Our target is a response regulator from Shinella, possibly just one domain of it: MRKVLVVEDEVLIRLTLVDALHEAGFDVLDTGSAEHAIEIINAQTIHLLFTDIQLPGKLTGLDLAHRVFERFPDAGIIVASGRIQPMSTDLPPAAKFFSKPFGFDEIIACFKGMNRP

We start from this 68-residue helical minibinder: MDDERLRRLAPRIFEEVAKRFGPEGPEDARAYFESVAERRIPADRRLIIRLEELVLRLYREDAARRRR

Folding the sequences together gives this model.
Amino acid sequence: MRKVLVVEDEVLIRLTLVDALHEAGFDVLDTGSAEHAIEIINAQTIHLLFTDIQLPGKLTGLDLAHRVFERFPDAGIIVASGRIQPMSTDLPPAAKFFSKPFGFDEIIACFKGMNRP
Amino acid sequence: MDDERLRRLAPRIFEEVAKRFGPEGPEDARAYFESVAERRIPADRRLIIRLEELVLRLYREDAARRRR
């Protein structure tokens, strides 16, 4: 079962996305902070990352995406934003960007297509 | 989303919301839910309204339990 880390500070978005991913068959970890996300990334293997670009504190979701890519080069990465559209050069290789609003089905389908065994 | 999934989600959401706004903060929690419902977000607005109802019920039940 592939492990997804969901990083999203909006509680309703985060927990409803976590539920949708659980129903789709993923093992899901979630947090609202980039600092806690770094602790999770350092403590265990993750296969997939969903992160919002804007997060409270000093780190952004782009920082998390690059950290995940450095530690887990084969991990699938989705980055989302409502205000900032990153340039393709701001993202790690093969990362996907979704502008808000997005459908949970789109996120699930994207993850299912990533890092196939 | 069916009622079983709502019943699983509402306690988790209540725990997070109560941490943010405190156990005596149902008005702040209501304002949060209403601000989310006004935005175009991925979750169905009917789902958000139902979750609000359940979370506010949990606030009331928690307050009653603490006063016994």
């Amino acid at each position: 079962m592939r492990k997804v880390l969901v990083v999203e500070d909006e509680v309703l978005i985060r927990l409803t996305l976590v539920d949708a991913l659980h129903e789709a068959g993923f093992d899901v970890l979630d947090t609202g902070s980039a600092e806690h996300a770094i602790e999770i990334i350092n403590a265990q293997t993750i296969h997939l990352l969903f992160t919002d670009i804007q997060l409270p504190g000093k780190l952004t979701g782009l920082d998390l995406a690059h950290r995940v890519f450095e530690r887990f080069p084969d991990a699938g990465i989705i980055v989302a934003s409502g205000r900032i559209q990153p340039m393709s050069t701001d993202l790690p290789p093969a990362a996907k960007f979704f502008s808000k609003p997005f459908g949970f089905d789109e996120i699930i389908a994207c993850f299912k297509g990533m890092n196939r065994p | 989303m069916d009622d079983e999934r709502l019943r699983r989600l509402a306690p988790r959401i209540f725990e997070e919301v109560a941490k943010r706004f405190g156990p005596e903060g149902p008005e702040d929690a209501r304002a949060y839910f209403e601000s989310v419902a006004e935005r175009r977000i991925p979750a169905d607005r009917r789902l958000i309204i139902r979750l609000e109802e359940l979370v506010l019920r949990l606030y009331r039940e928690d307050a009653a339990r603490r006063r016994r």

The site has a helical face, with hydrophobic V11, L12, I13 and L15 lying near T16 and acidic E10, D19, E23 and D30. Beside it, a loop from P101 to G103 leads into F104 and D105. Every structure and binding verdict here is computed, and none is measured. All mutations are in the binder, and each candidate is built on and compared with the baseline, our best design so far.

## Candidate 1

We begin with R8L, in the first helix, where the arginine forms a salt bridge with target E23. Predicted affinity for the target after R8L is reduced. No reliable pose emerges, but leucine cannot pair with a carboxylate, which may explain the loss.

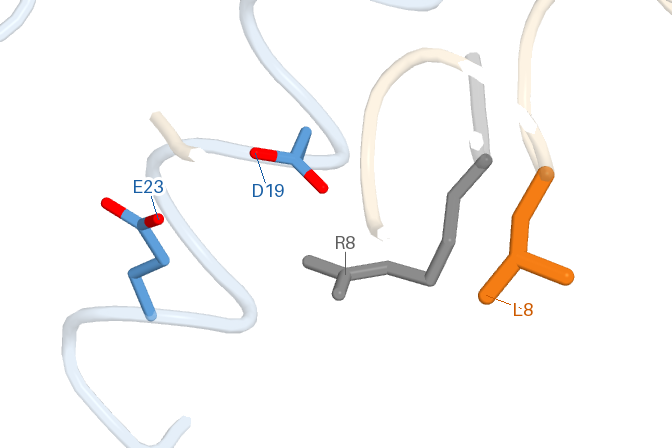
R8L near target D19 and E23, with the old side chain gray, the new one orange and target residues blue. Dashes in these pictures mark polar contacts in a single prediction; some don't hold up in repeat predictions, and the text doesn't count them.

## Candidate 2

Next come R5Y, I13V and L47Y. Binder R5 pairs with target D19, binder I13 rests on target L12 and L15, and binder L47 meets target T16. Predicted binding after these mutations is weaker. The pose is uncertain, and losing another positive charge beside the target's acids is one possible cause.

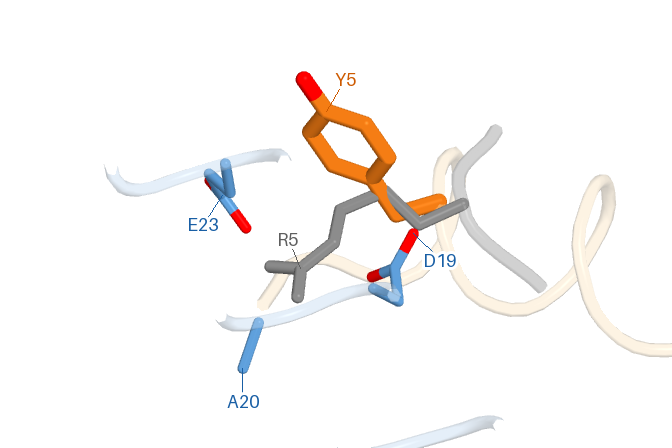
R5Y beside target D19, A20 and E23.

## Candidate 3

Now take R12K, F33L and L51H. The arginine lies against target L15 and pairs with D30, the phenylalanine covers target L12, and the leucine grazes target T16. In this binder, the trio sharply reduces predicted binding. We get no trustworthy pose, though shorter side chains at 12 and 33 might fall short of their partners.

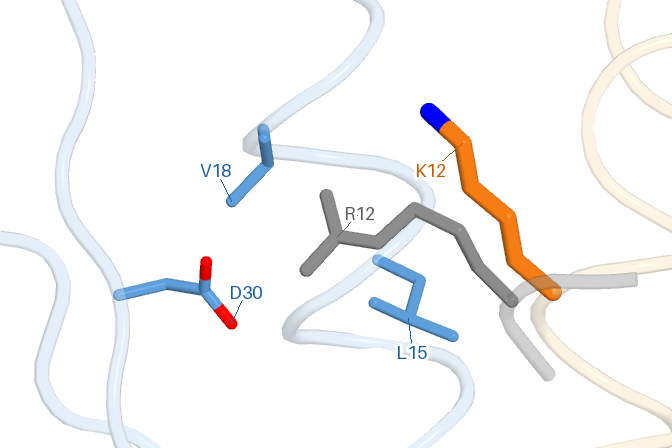
R12K with target L15, V18 and D30.

## Candidate 4

Here we have R5W, R12Y and Y32M. The arginines pair with target D19 and D30, while the tyrosine hydrogen-bonds to target E10 and the backbone of V11 and L12. These mutations are expected to weaken binding greatly. Placement is again uncertain, but the aromatics plausibly serve those acids poorly.

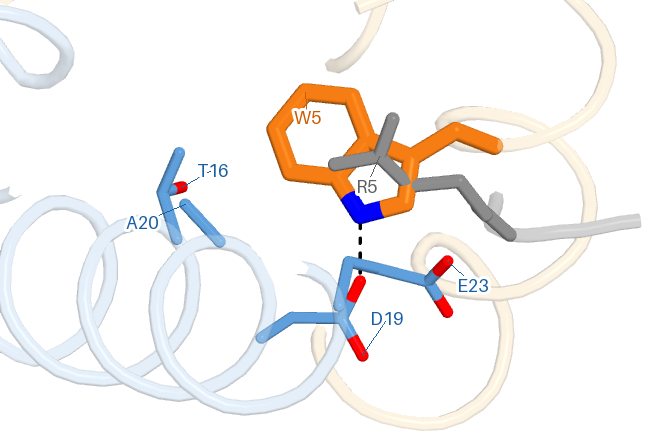
R5W near target T16, D19, A20 and E23.

## Candidate 5

A43K sits in the third helix, where alanine only brushes target T16. Predicted affinity after A43K is greatly improved, and this becomes the baseline. The lysine forms a salt bridge with target D105, and binder I41 now meets target P101 and G103. A long, positive side chain seems to secure this edge of the site.

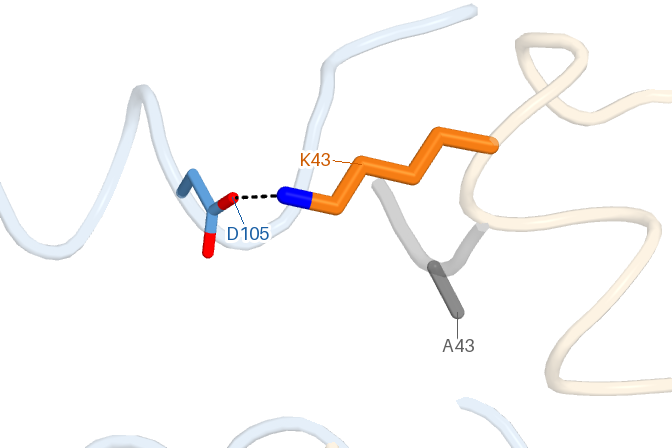
A43K and target D105, with the old binder overlaid on the new pose.

## Candidate 6

Consider R40Q, I41P and D44Q. In the binder's loop, R40 touches target I13 and the F102 backbone, and I41 touches target P101 and G103. Binder D44 hydrogen-bonds to the backbone of target F104. Modelled binding afterward is about the same, so we keep the baseline. Glutamine 44 now bonds to the target's F102 backbone and proline retains P101, perhaps offsetting the lost contacts.

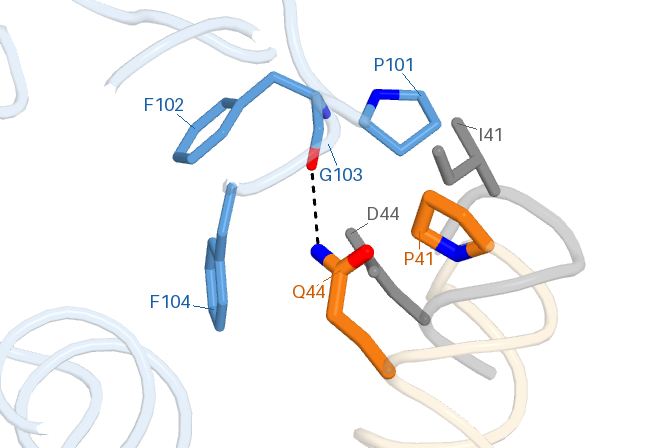
D44Q and I41P against target P101 through F104.

## Candidate 7

I41P and D44Q return, replacing the same contacts, alongside R20K, whose arginine skims target E10 and V11. In this binder, the combination reduces predicted binding. Neither lysine 20 nor proline 41 holds a steady contact, and binder K43 loses target D105. That lost bridge may matter, though we cannot blame one mutation.

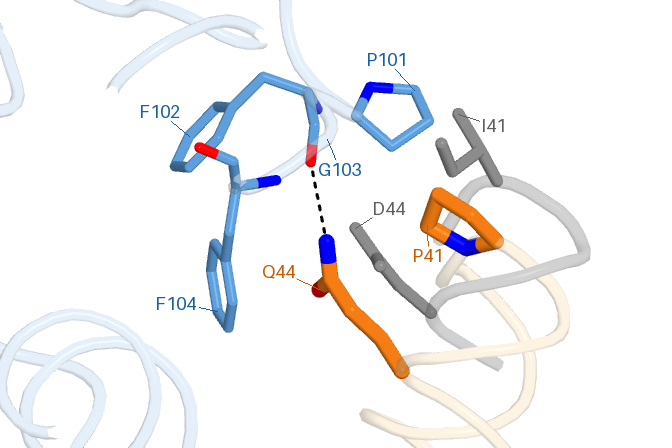
D44Q and I41P beside target P101 through F104.

## Candidate 8

Next are R20V, R39G and R40V. The first two arginines scarcely reach the target, while the third contacts target I13 and the F102 backbone. The set is expected to weaken binding greatly. Valine 40 meets target F104 instead, without the hydrogen bond, and glycine may loosen the end of the second helix.

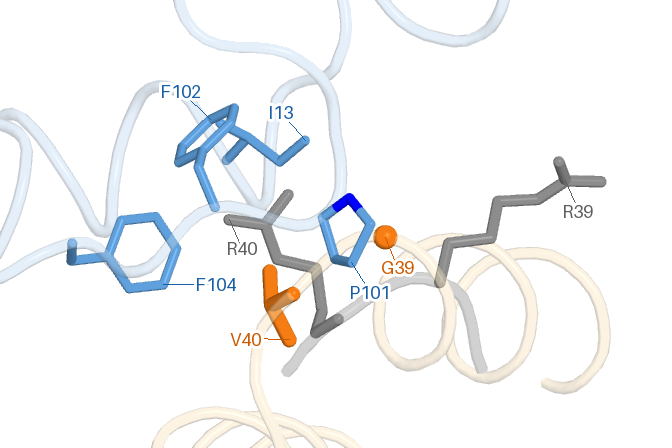
R40V and R39G near target I13, P101, F102 and F104.

## Candidate 9

Y32W replaces the tyrosine that hydrogen-bonds to target E10 and the backbone of V11 and L12. Predicted affinity after Y32W is essentially unchanged, and the baseline stays. Tryptophan lies against those same residues and keeps the E10 bond, suggesting that the backbone bonds are dispensable.

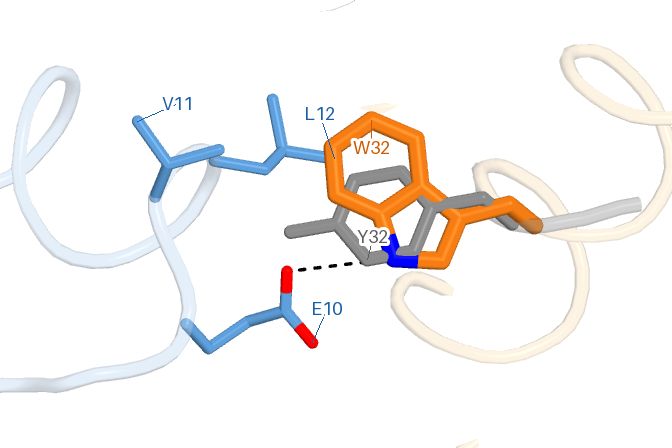
Y32W with target E10, V11 and L12.

## Candidate 10

Now we combine Y32L, R40Q and D44Q. The old residues hydrogen-bond to target E10, F102 and F104, respectively. Predicted binding after these mutations is stronger, and all three carry forward. Leucine nestles against target E10 and L12, glutamine 40 bonds to target K100 and, backbone to backbone, F102, and glutamine 44 rests on target F104. Binder K43 now pairs with target E106 instead of D105. A better fit along the target's loop may help, but the credit is shared.

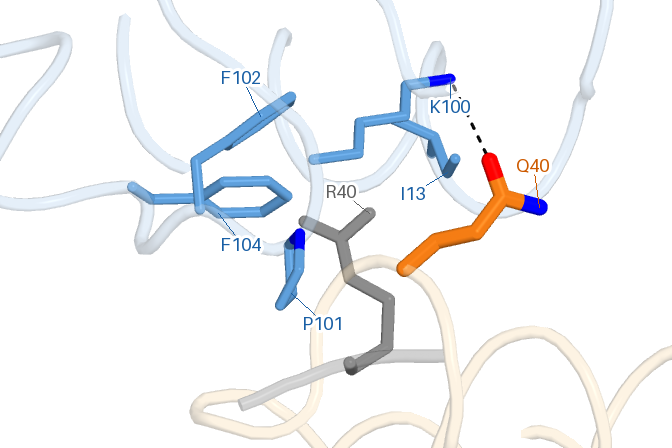
R40Q among target I13, K100, P101, F102 and F104.

## Candidate 11

Take E4A, L32Y and Q44P. The glutamate has no lasting contact, the leucine touches target E10 and L12, and the glutamine touches target F104. In this binder, the changes sharply reduce predicted binding. Tyrosine regains its E10 bond, but binder Q40 loses target K100. Proline still meets target F104, yet may distort the third helix.

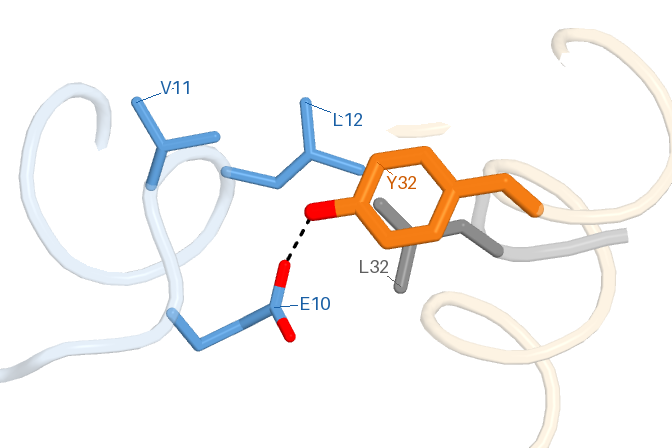
L32Y beside target E10, V11 and L12.

## Candidate 12

R8E, E16D and K43V replace residues that currently form salt bridges with target D19, R14 and E106, respectively. They are expected to weaken binding greatly. No dependable pose results. Putting a negative charge near the target's acids while removing the lysine is a likely explanation.

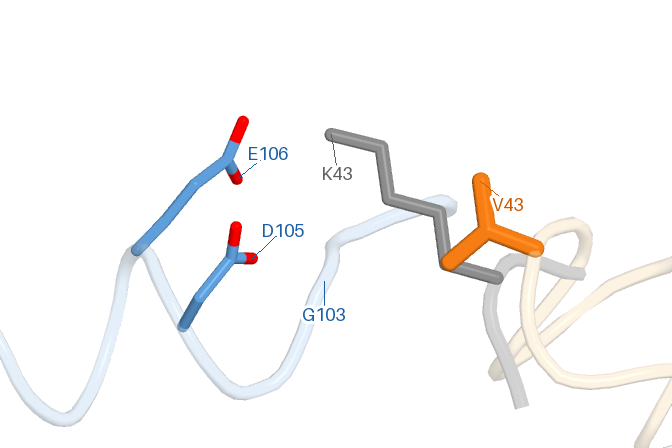
K43V near target G103, D105 and E106, with the variant overlaid on the earlier pose.

## Candidate 13

Here E16D joins Q40H and K43Y. The glutamate pairs with target R14, the glutamine bonds to target K100 and F102, and the lysine pairs with target E106. Predicted affinity afterward is reduced, and all those polar links disappear. Tyrosine does lie on target F102 and G103, but that apparently cannot compensate.

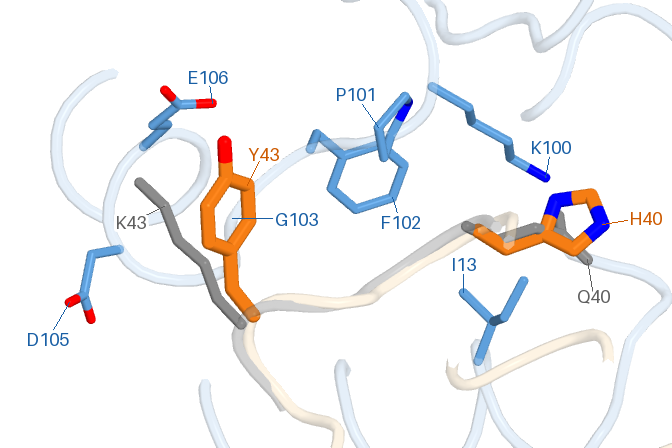
Q40H and K43Y with target I13, K100 through G103, D105 and E106.

## Candidate 14

I13V trims the binder isoleucine that touches target L12. Modelled binding after I13V is about the same, so we keep isoleucine. Valine contacts target L15 instead, suggesting that either branched hydrophobic side chain suits this patch.

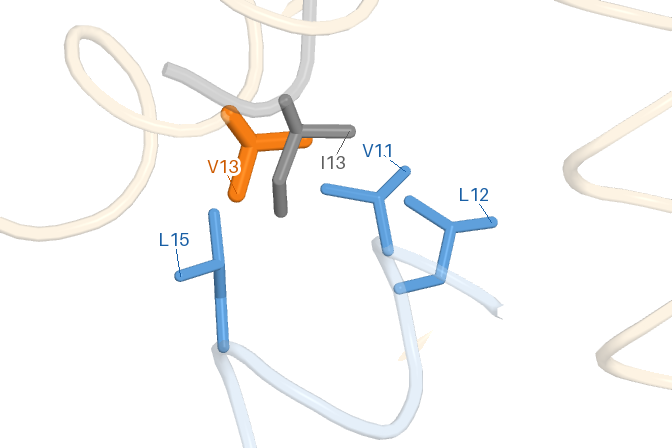
I13V by target V11, L12 and L15.

## Candidate 15

Next come R39L, I41Q and L47A. The arginine grazes target P101, the isoleucine sits among target I13, F102 and F104, and the leucine meets target T16. In this binder, the trio sharply reduces predicted binding. The pose shifts: leucine 39 meets target P101, glutamine turns to target D105, and alanine has no steady partner. Lost hydrophobic packing is a plausible cause.

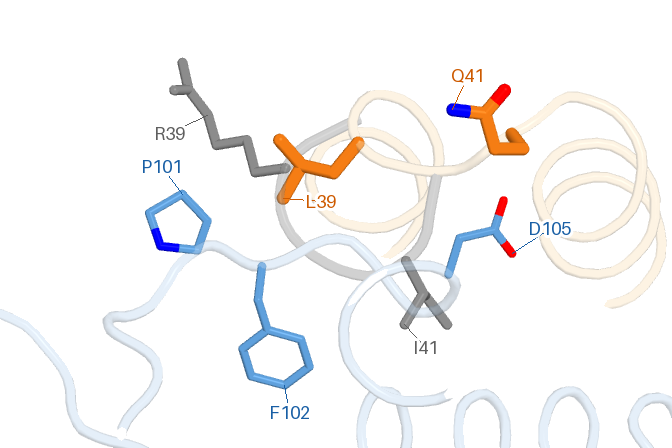
I41Q and R39L near target P101, F102 and D105, with the old binder overlaid on the new pose.

## Candidate 16

Consider P11A, E15R and I41P. Binder positions 11 and 15 make no stable contact, while the isoleucine touches target I13, F102 and F104. The set is expected to improve binding and becomes the baseline. Proline settles on target P101, binder K43 regains target D105, and binder Q44 bonds to the target's F102 backbone. The other two positions remain out of contact, although alanine may steady the first helix. Earlier I41P combinations brought no predicted gain, so proline alone cannot claim this one.

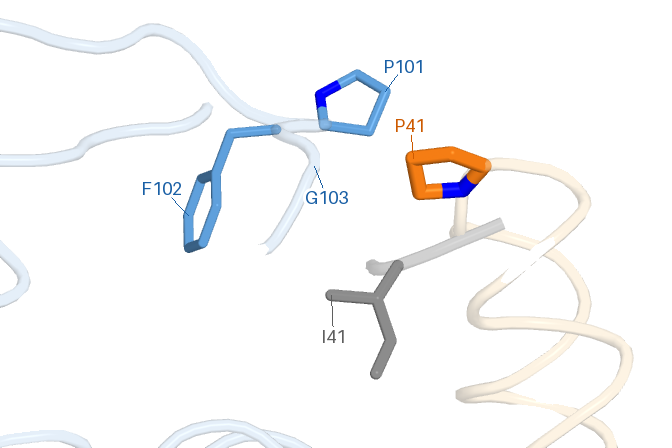
I41P with target P101, F102 and G103, the old binder overlaid on the new pose.

## Candidate 17

Now take R5K, R12Q and E16P. Binder R5 pairs with target D19 and E23, binder R12 pairs with target D30, and binder E16 touches target V11. Predicted affinity afterward is reduced. In a shifted pose, lysine keeps only target D19 and glutamine loses D30. The missing salt bridges probably hurt, and proline may also kink the helix.

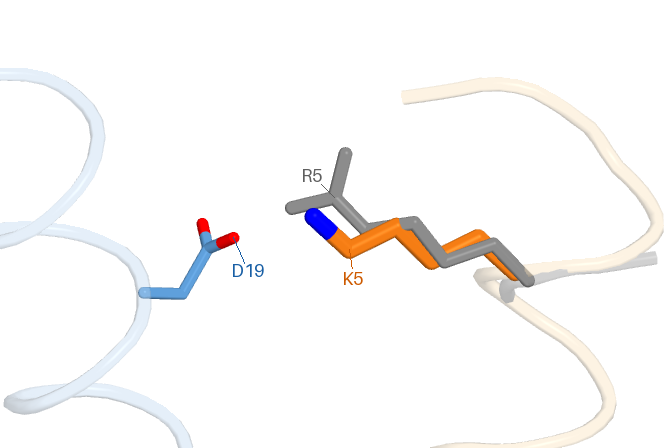
R5K and target D19, with the old binder overlaid on the new pose.

## Candidate 18

Here we have L9Y, V36A and Q44M. The leucine lies across target L15, T16 and D19, the valine across target E10, L12 and I13, and the glutamine bonds to the backbone of target F102 and F104. Predicted binding after these mutations is much weaker. The pose moves, tyrosine loses target T16, alanine retains only target L12, and methionine makes neither hydrogen bond. Poorer fit at any of these positions could contribute.

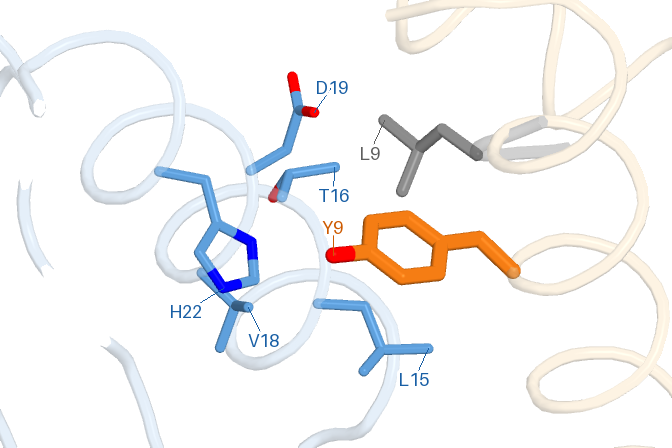
L9Y with target L15, T16, V18, D19 and H22.

## What this target wants

The best design is candidate 16, carrying P11A, E15R, Y32L, R40Q, I41P, A43K and D44Q: MDDERLRRLAARIFREVAKRFGPEGPEDARALFESVAERQPPKQRRLIIRLEELVLRLYREDAARRRR

Its interface is modelled with confidence, and its predicted binding is far stronger than the starting design's.

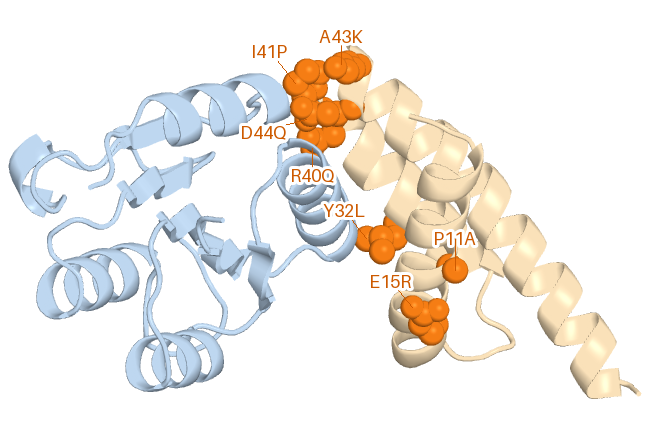
The final complex, with the target pale blue, the binder pale orange and the side chains changed from the start as orange spheres.

The predictions favor a hydrophobic center with positive charges around it. Binder L9, I13, L32, F33 and V36 cover target L12, I13 and L15, while binder L47 meets target T16. There is some latitude here: valine is tolerated at 13, and tryptophan matches tyrosine at 32.

Around that center, the predictions favor arginine at binder 5 for target D19 and E23, arginine at 12 for target D30, and keeping arginine at 8. Lysine at 43, facing target D105 or E106, gives the clearest predicted gain from a single mutation. Along the target's loop, the favored combination is glutamine at binder 40, proline at 41 and glutamine at 44, whose amide suits the exposed backbone.

They argue against removing or reversing those positive charges, shrinking 36 or 47 to alanine, and putting proline at helical positions 16 or 44. Most of those warnings come from grouped mutations, so each individual one remains an inference.